An arginine stands out on the helical face of this target, a Mor family transcriptional regulator from Marichromatium, amid exposed leucines, a proline and several acidic side chains. The binder is an antibody Fv. All structures and binding effects described here come from prediction, and none from an experiment.

Target sequence: MTRQGVHWMELADTLEGLALQTLAPLLEREQALLAAEQIAIGLLERYRGAQLYVHSEAAIARRRRDRMIVEQHDGTVASARALAACYDIHEMHVYRIIARAQGRERADRRR

Starting Fv: VH: QVQLQQSGAELMKPGASVKISCKATGYDISYYPMEWVKQRPGHGLEWIGEIFIGFSKANYNEKFKGKATFTADTSSNTAYMQLSSLTSEDSAVYYCARTEFLGGLAIAYWGQGTSVTVSS VL: DIKMTQSPSSMYASLGERVTITCKASQDIYNYLSWFQQKPGKSPKTLIYRASRLYDGVPSRFSGSGSGQDYSLTISSLEYEDMGIYYCLQNFRRSETFGSGTKLEIK

Structure prediction before any mutation:
């Protein structure tokens, strides 16, 4: 057991626990225990040998903010200013967020 | 820091009801089941049941159905167990405890216990 | 209901001695077995969960082992503070059931 970094065994234990927390009130005890174990094992088997990257809390918050900006922007300067004020960022940053999202959409379509 | 603080000792007459409280600090009781356990002198530990407070779902040991009733008040972060129709067999120390989901089931945090004495 | 047969019911041991307490389940419990310590006048304290996993803050001289129906708690080198009553618990099925307890006293 290490104190730093996420050991694969700690990740599996955490996932199993989260699954069981949800399933235990919904299923018979044995079924909940089995299902939670299978979910945890299934995730680890799917990513065997892979490197997992877990975003920081700040990165997750920025991603949520950016998604909301893209969803709420209506194409007008007024909406960009309102969003900039709402999230306390520069208006130009709002346009960069929107442009980045449009670039991702174009790349996904070409695949 | 998780703590479970139970209500104080009760001296009761046969046939009465008693309600034991278990106030949680350091976490939200809506997200973890609360376990209830009976300990009679010389008889060890006995599982009464559990409540999944966020789902309003209780599971009782068949032996205690009709005897014990679990409730909770999420605004005060407090769980309750009521024992009805008390007899001398209900004289015991009663614990609340919280299960953790750590790749399995671990009863991790225990209240200090509530002594109930039913006079004969 | 799953019956837990715990033995011995009581024992005396010397400081530094290896101590083993056992629990037998009436059916397979798939390692969903916990061990608790209770000192006089105190609440139970969790030592081991899922048969062999040491709970945080528990001294490493405690270990759990077993599978199927047969489980053990071992104290590798008994210390004075280990005196008390030990219980196992199966939580594989409702109703959860405890062993009858083992009182451990130091000579």
């Amino acid at each position: 057991m290490t104190r730093q970094g996420v050991h694969w065994m700690e990740l599996a234990d955490t996932l199993e626990g989260l699954a069981l927390q949800t399933l235990a009130p919904l299923l018979e005890r044995e079924q909940a225990l089995l299902a939670a174990e299978q979910i945890a094992i299934g995730l680890l088997e799917r990513y065997r040998g892979a490197q997992l990257y877990v975003h920081s809390e700040a990165a997750i918050a920025r991603r949520r903010r950016d998604r909301m900006i893209v969803e709420q922007h209506d194409g007008t300067v007024a909406s960009a200013r309102a969003l900039a004020a709402c999230y306390d960022i520069h208006e130009m940053h709002v346009y960069r967020i929107i442009a980045r999202a449009q670039g991702r959409e174009r790349a996904d379509r070409r695949r | 820091q998780v703590q479970l603080q139970q209500s104080g000792a009760e001296l009761m007459k046969p046939g009465a009801s008693v309600k034991i409280s278990c106030k949680a600090t350091g976490y939200d009781i809506s997200y973890y089941p609360m376990e209830w356990v009976k300990q009679r002198p010389g008889h060890g530990l006995e599982w009464i049941g559990e409540i999944f407070i966020g789902f309003s779902k209780a599971n009782y040991n068949e032996k205690f159905k009709g005897k014990a009733t679990f409730t909770a008040d999420t605004s005060s972060n407090t769980a309750y167990m009521q024992l009805s129709s008390l007899t001398s067999e209900d004289s015991a120390v009663y614990y609340c405890a919280r299960t953790e989901f750590l790749g399995g089931l671990a009863i991790a945090y225990w209240g200090q216990g509530t002594s109930v004495t039913v006079s004969s | 209901d799953i019956k837990m047969t715990q033995s011995p019911s009581s024992m005396y041991a010397s400081l530094g001695e290896r101590v083993t307490i056992t629990c037998k389940a009436s059916q397979d419990i798939y390692n969903y077995l916990s061990w608790f310590q209770q000192k006089p006048g105190k609440s139970p304290k969790t030592l081991i969960y899922r048969a062999s996993r040491l709970y945080d803050g528990v001294p490493s001289r405690f270990s759990g082992s077993g599978s199927g129906q047969d489980y053990s708690l071992t104290i590798s080198s008994l210390e004075y503070e280990d005196m008390g009553i030990y219980y196992c618990l199966q939580n594989f099925r409702r109703s959860e059931t405890f062993g009858s307890g083992t009182k451990l006293e130091i000579k």

Numbering runs sequentially along each chain, and residues without a chain label belong to the target. At the start, that arginine, R29, forms salt bridges with heavy-chain E50 and light-chain E96. Heavy-chain F101 and L105 cover the surface around L20, heavy-chain F52 and F55 meet P25, and light-chain arginines pair with D13, E16, E30 and E37. Each design is made from the parent sequence, meaning the best one so far.

The heavy-chain F52->W + light-chain R94->L design looks like a better binder than the parent sequence in the prediction. The tryptophan lies against A24 and P25, as the phenylalanine does. Light-chain R94 only grazes E28 and R29, whereas leucine settles against R29, plausibly replacing like-charge repulsion with nonpolar contact. Light-chain F92 also shifts from L33 to L34. Both mutations are kept, though their contributions are not separated.

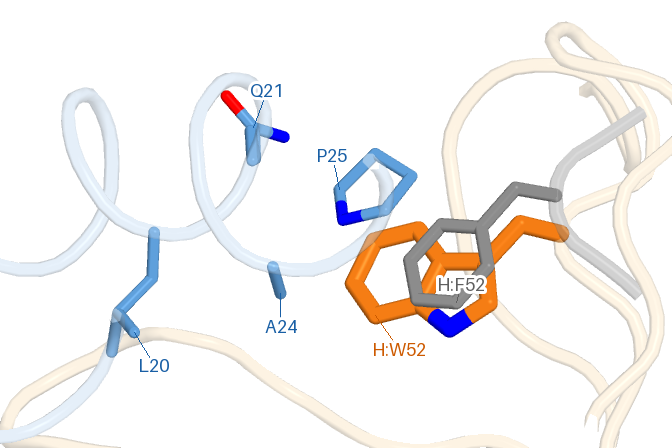
Heavy-chain F52->W beside target L20, Q21, A24 and P25, with the old side chain gray, the new one orange and target residues blue. Here and below, any dashes link polar atoms that lie close in one sampled model; the discussion ignores those that don't recur across predictions.

Versus the parent sequence, heavy-chain F101->M + light-chain Y32->R + light-chain R50->L is predicted to bind worse. Methionine keeps G17 and Q21 but trades L20 for L18. The new arginine stays on L33 and pairs with E16, while the leucine gives up the salt bridges of light-chain R50 to E16 and E37. Heavy-chain L105 also leaves L33. Poorer packing, lost charge pairing or both could be responsible.

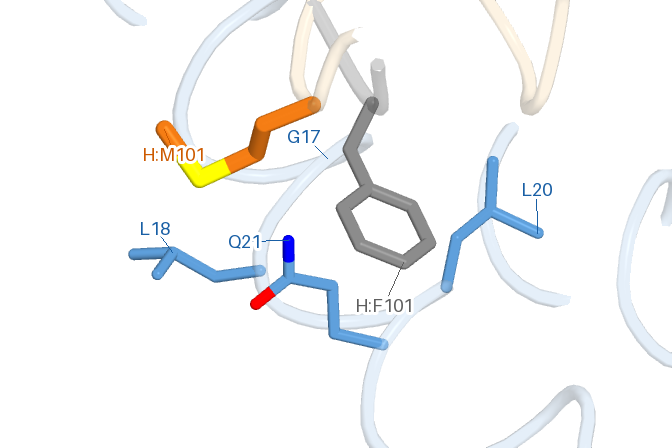
Heavy-chain F101->M with target G17, L18, L20 and Q21.

According to the prediction, heavy-chain Y32->V + heavy-chain L102->D + heavy-chain G104->D makes the Fv worse at holding the target. Heavy-chain position 32 has no lasting contact either way. Heavy-chain D102 brushes D13 and G17, and heavy-chain D104 loses the glycine's faint contact with E16 and L20. Adding carboxylates beside this acidic stretch probably brings repulsion.

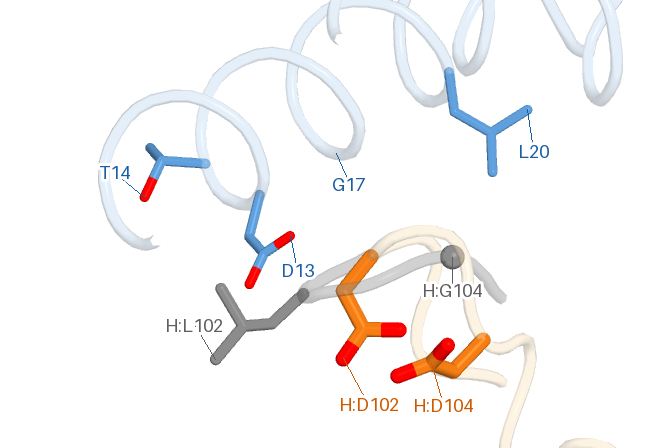
Heavy-chain L102->D + heavy-chain G104->D with target D13, T14, G17 and L20.

Of the parent sequence and the heavy-chain W52->F + heavy-chain F55->Y design, neither is the better predicted binder. The restored phenylalanine still covers A24 and P25, the tyrosine extends from P25 to L26, and light-chain F92 regains L33. This patch seems to accept different aromatic rings, and the added contacts bring no evident gain.

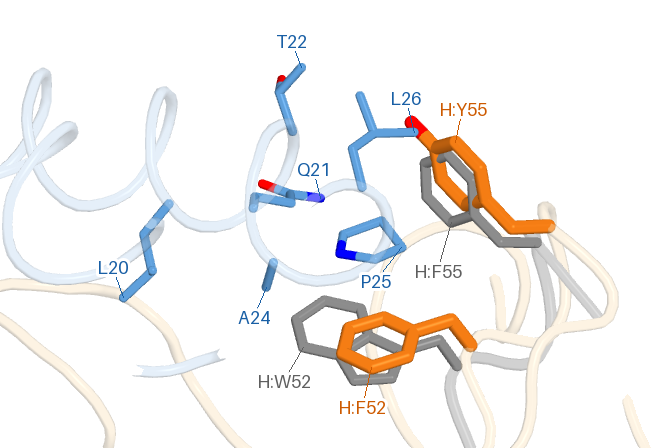
Heavy-chain W52->F + heavy-chain F55->Y with target Q21, A24, P25 and L26.

Following heavy-chain W52->F + light-chain R93->K, the Fv is expected to bind as strongly as before. Contact with A24 and P25 survives. Lysine rests against E30 without the arginine's salt bridge, heavy-chain F55 gains L26, and light-chain F92 loses L34. Neither the larger ring nor the bridge to E30 appears essential.

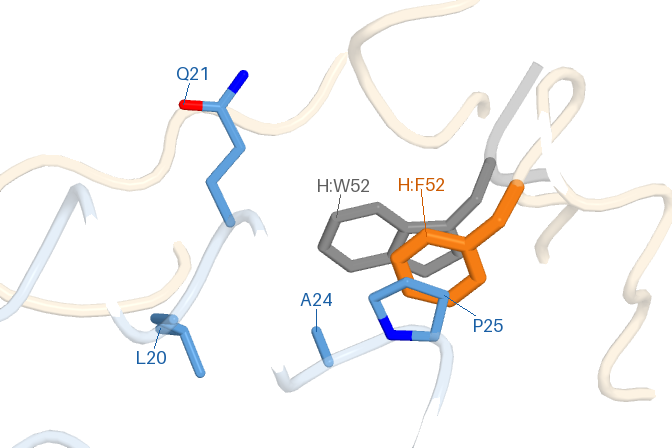
Heavy-chain W52->F with target L20, Q21, A24 and P25.

The heavy-chain K57->Y + heavy-chain L102->Q design is modelled as neither a better nor a worse binder than the parent sequence. Tyrosine stays against P25 but drops the lysine's hydrogen bond to its backbone. Glutamine reaches D13, where leucine has no stable contact. The two effects may cancel, or both may be small.

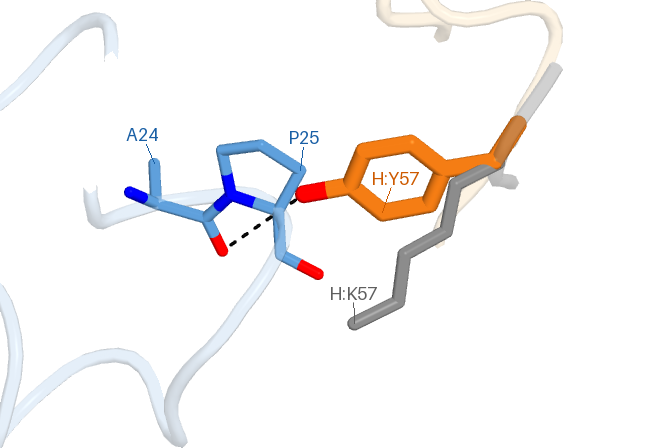
Heavy-chain K57->Y with target A24 and P25.

Against the parent sequence, heavy-chain E50->D + heavy-chain G104->E + light-chain N91->Y binds worse in the prediction. The shorter acid still pairs with R29, and tyrosine preserves the backbone hydrogen bond to it, so those contacts do not explain the decline. Heavy-chain E104 finds no partner and loses the glycine's light touch on E16 and L20. An acid at this position is again a suspect.

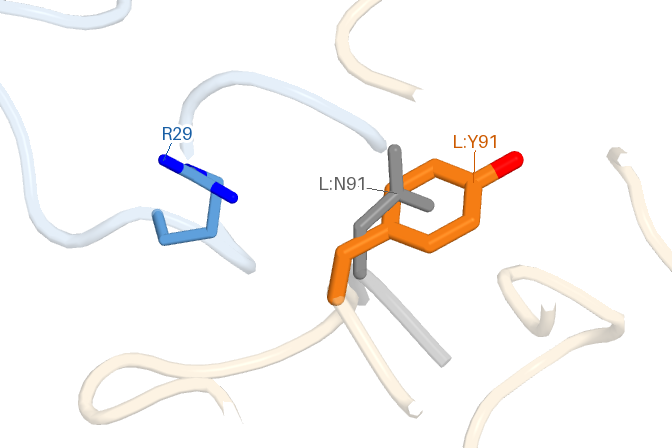
Light-chain N91->Y with target R29.

As modelled, heavy-chain F101->L + light-chain N91->T + light-chain L94->E loosens the hold on the target. Threonine keeps the backbone hydrogen bond to R29, the glutamate adds a salt bridge while staying against it, and light-chain E96 gains packing there too. Heavy-chain L101, however, reaches G17 and Q21 without L20. Methionine loses the same contact, suggesting that the phenyl ring's reach matters more than another charge around R29.

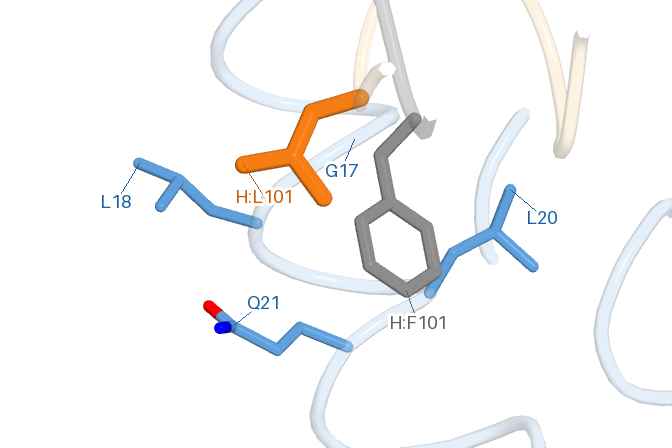
Heavy-chain F101->L with target G17, L18, L20 and Q21.

Between the parent sequence and the heavy-chain K57->I + light-chain Y32->L design, the better predicted binder is the parent, by far. In the parent, the lysine touches P25 and hydrogen-bonds to its backbone, and the tyrosine lies on L33. Both replacements are aliphatic and lack polar groups. The mutant cannot be placed reliably on the target, so there are no new contacts to show which mutation does the damage.

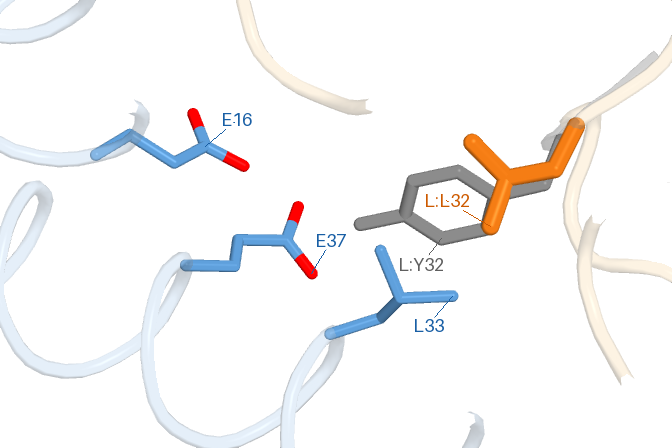
Light-chain Y32->L with target E16, L33 and E37.

After heavy-chain F55->H + heavy-chain L102->N, the Fv is predicted to bind more strongly. Histidine keeps a ring against P25, and asparagine just reaches D13 and T14, where leucine has no steady partner. A small neutral amide may suit this polar edge, although such minor contact changes explain little. Both mutations enter the parent sequence.

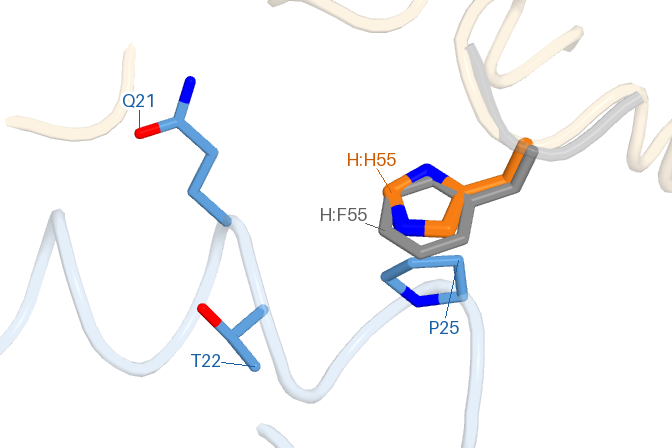
Heavy-chain F55->H with target Q21, T22 and P25.

The heavy-chain Y31->D + light-chain N91->H design comes out as a better predicted binder than the parent sequence. Aspartate only skims Q21, losing the backbone hydrogen bond made with tyrosine in place. Histidine retains the backbone hydrogen bond to R29, as asparagine, tyrosine and threonine all do. The contacts do not account for the gain. Both mutations are carried forward.

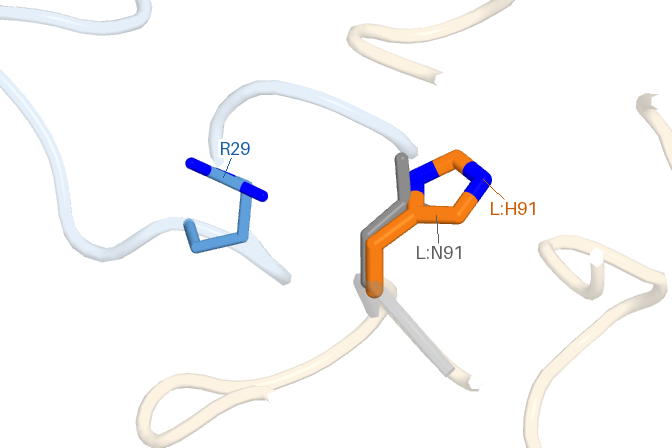
Light-chain N91->H with target R29.

Compared with the parent sequence, heavy-chain P33->F + light-chain Y30->Q + light-chain R93->K is computed to bind equally well. Phenylalanine edges up to A24, which proline does not engage, and heavy-chain W52 moves from A24 to Q21. Glutamine takes over the tyrosine's contact with L34, and lysine again forgoes the salt bridge to E30. Light-chain Y32 gains a hydrogen bond to E37 and heavy-chain K57 gains packing against P25, without net benefit.

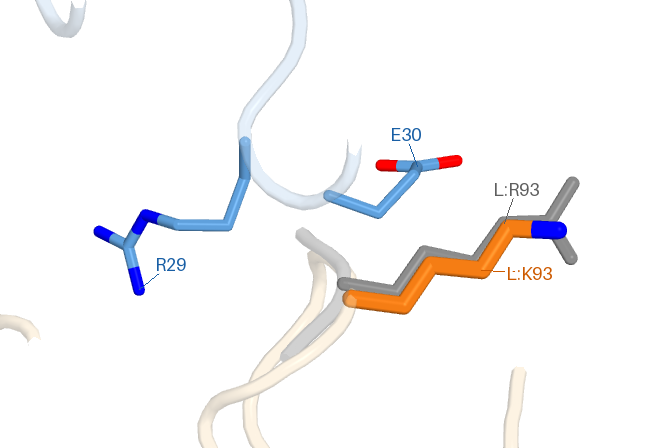
Light-chain R93->K with target R29 and E30.

According to the prediction, light-chain R93->K + light-chain S95->P leaves the Fv no better or worse at holding the target. Neither serine nor proline makes a lasting contact, so this is the clearest look at the lysine. It touches E30 without a salt bridge, further evidence that this bridge is dispensable.

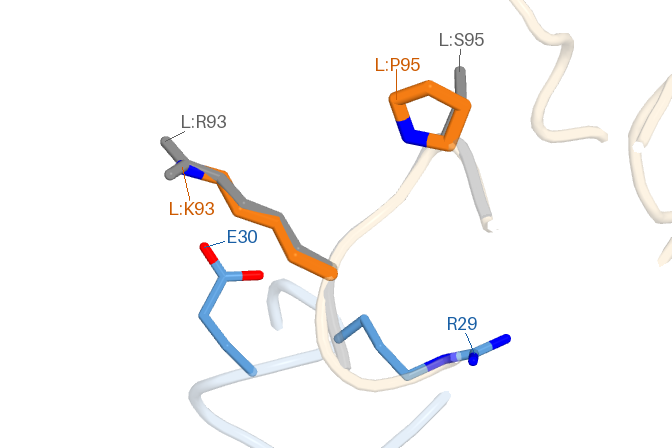
Light-chain R93->K + light-chain S95->P with target R29 and E30.

Of the parent sequence and the heavy-chain P33->F + heavy-chain G103->M + light-chain Y32->R design, the better predicted binder is the new design. Arginine keeps the tyrosine's packing against L33 and adds a hydrogen bond to its backbone, plus salt bridges to E16 and E37. Phenylalanine covers A24 as heavy-chain W52 shifts to Q21, while methionine, like glycine, has no stable contact. Heavy-chain L105 gains L33, and light-chain R53 gains M9. The new arginine is the likeliest contributor, though it is not isolated. Its earlier appearance in a weaker design coincides with the loss of heavy-chain F101 and light-chain R50, both present here. All three mutations are kept.

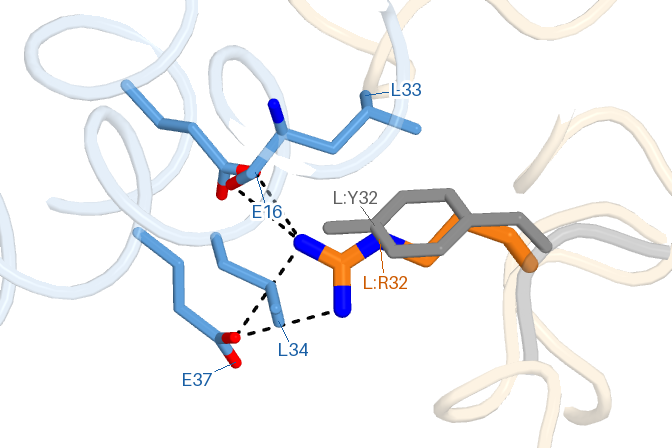
Light-chain Y32->R with target E16, L33, L34 and E37.

Following heavy-chain K57->L + light-chain F92->Y, predicted binding is as strong as before. Leucine sits against P25, which the lysine by now only grazes, and tyrosine covers E30 and L34 just as phenylalanine does. Neither the closer packing nor the hydroxyl seems to add much, and the parent sequence stands.

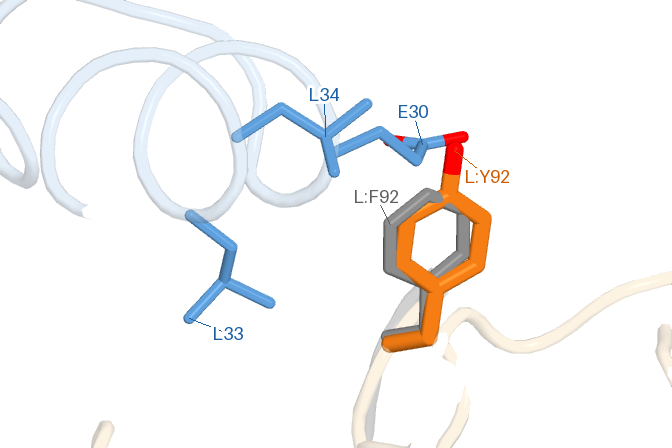
Light-chain F92->Y with target E30, L33 and L34.

The best design overall carries heavy-chain Y31->D + P33->F + F52->W + F55->H + L102->N + G103->M and light-chain Y32->R + N91->H + R94->L. It is predicted to bind far better than the starting Fv, and its interface is modelled with confidence.

Final Fv: VH: QVQLQQSGAELMKPGASVKISCKATGYDISDYFMEWVKQRPGHGLEWIGEIWIGHSKANYNEKFKGKATFTADTSSNTAYMQLSSLTSEDSAVYYCARTEFNMGLAIAYWGQGTSVTVSS VL: DIKMTQSPSSMYASLGERVTITCKASQDIYNRLSWFQQKPGKSPKTLIYRASRLYDGVPSRFSGSGSGQDYSLTISSLEYEDMGIYYCLQHFRLSETFGSGTKLEIK

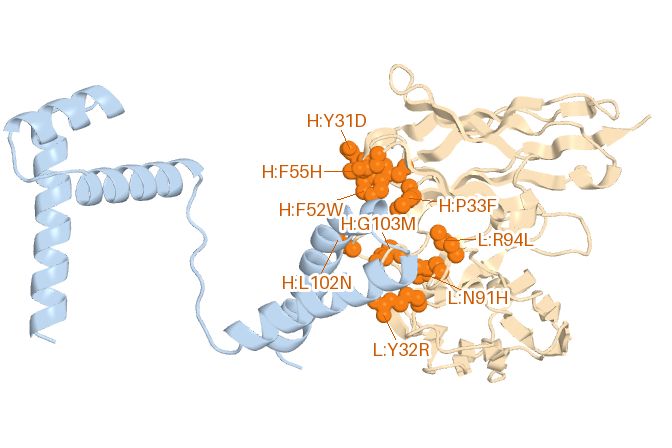
The whole final complex, with the target pale blue, the binder pale orange and side chains that differ from the start as orange spheres.

The predictions favor a binder that holds R29 with acids at heavy-chain 50 and light-chain 96, a backbone hydrogen bond from light-chain 91 and a leucine at light-chain 94. They favor arginines at light-chain 32, 50 and 53 facing D13, E16 and E37. The nonpolar surface is best served by heavy-chain F101 and L105 around L20, rings at heavy-chain 33, 52 and 55 around A24 and P25, and an aromatic at light-chain 92 against E30 and L34. Light-chain 93 accepts arginine or lysine, and heavy-chain 102 accepts a neutral amide.

The changes to avoid, each seen only alongside other mutations, are acids at heavy-chain 102 or 104, replacements for heavy-chain F101 that lose L20, and removal of light-chain R50. The combination predicted to do the most harm is heavy-chain K57->I + light-chain Y32->L. Since heavy-chain 57 tolerates tyrosine and leucine, a purely aliphatic side chain at light-chain 32 is the more likely hazard.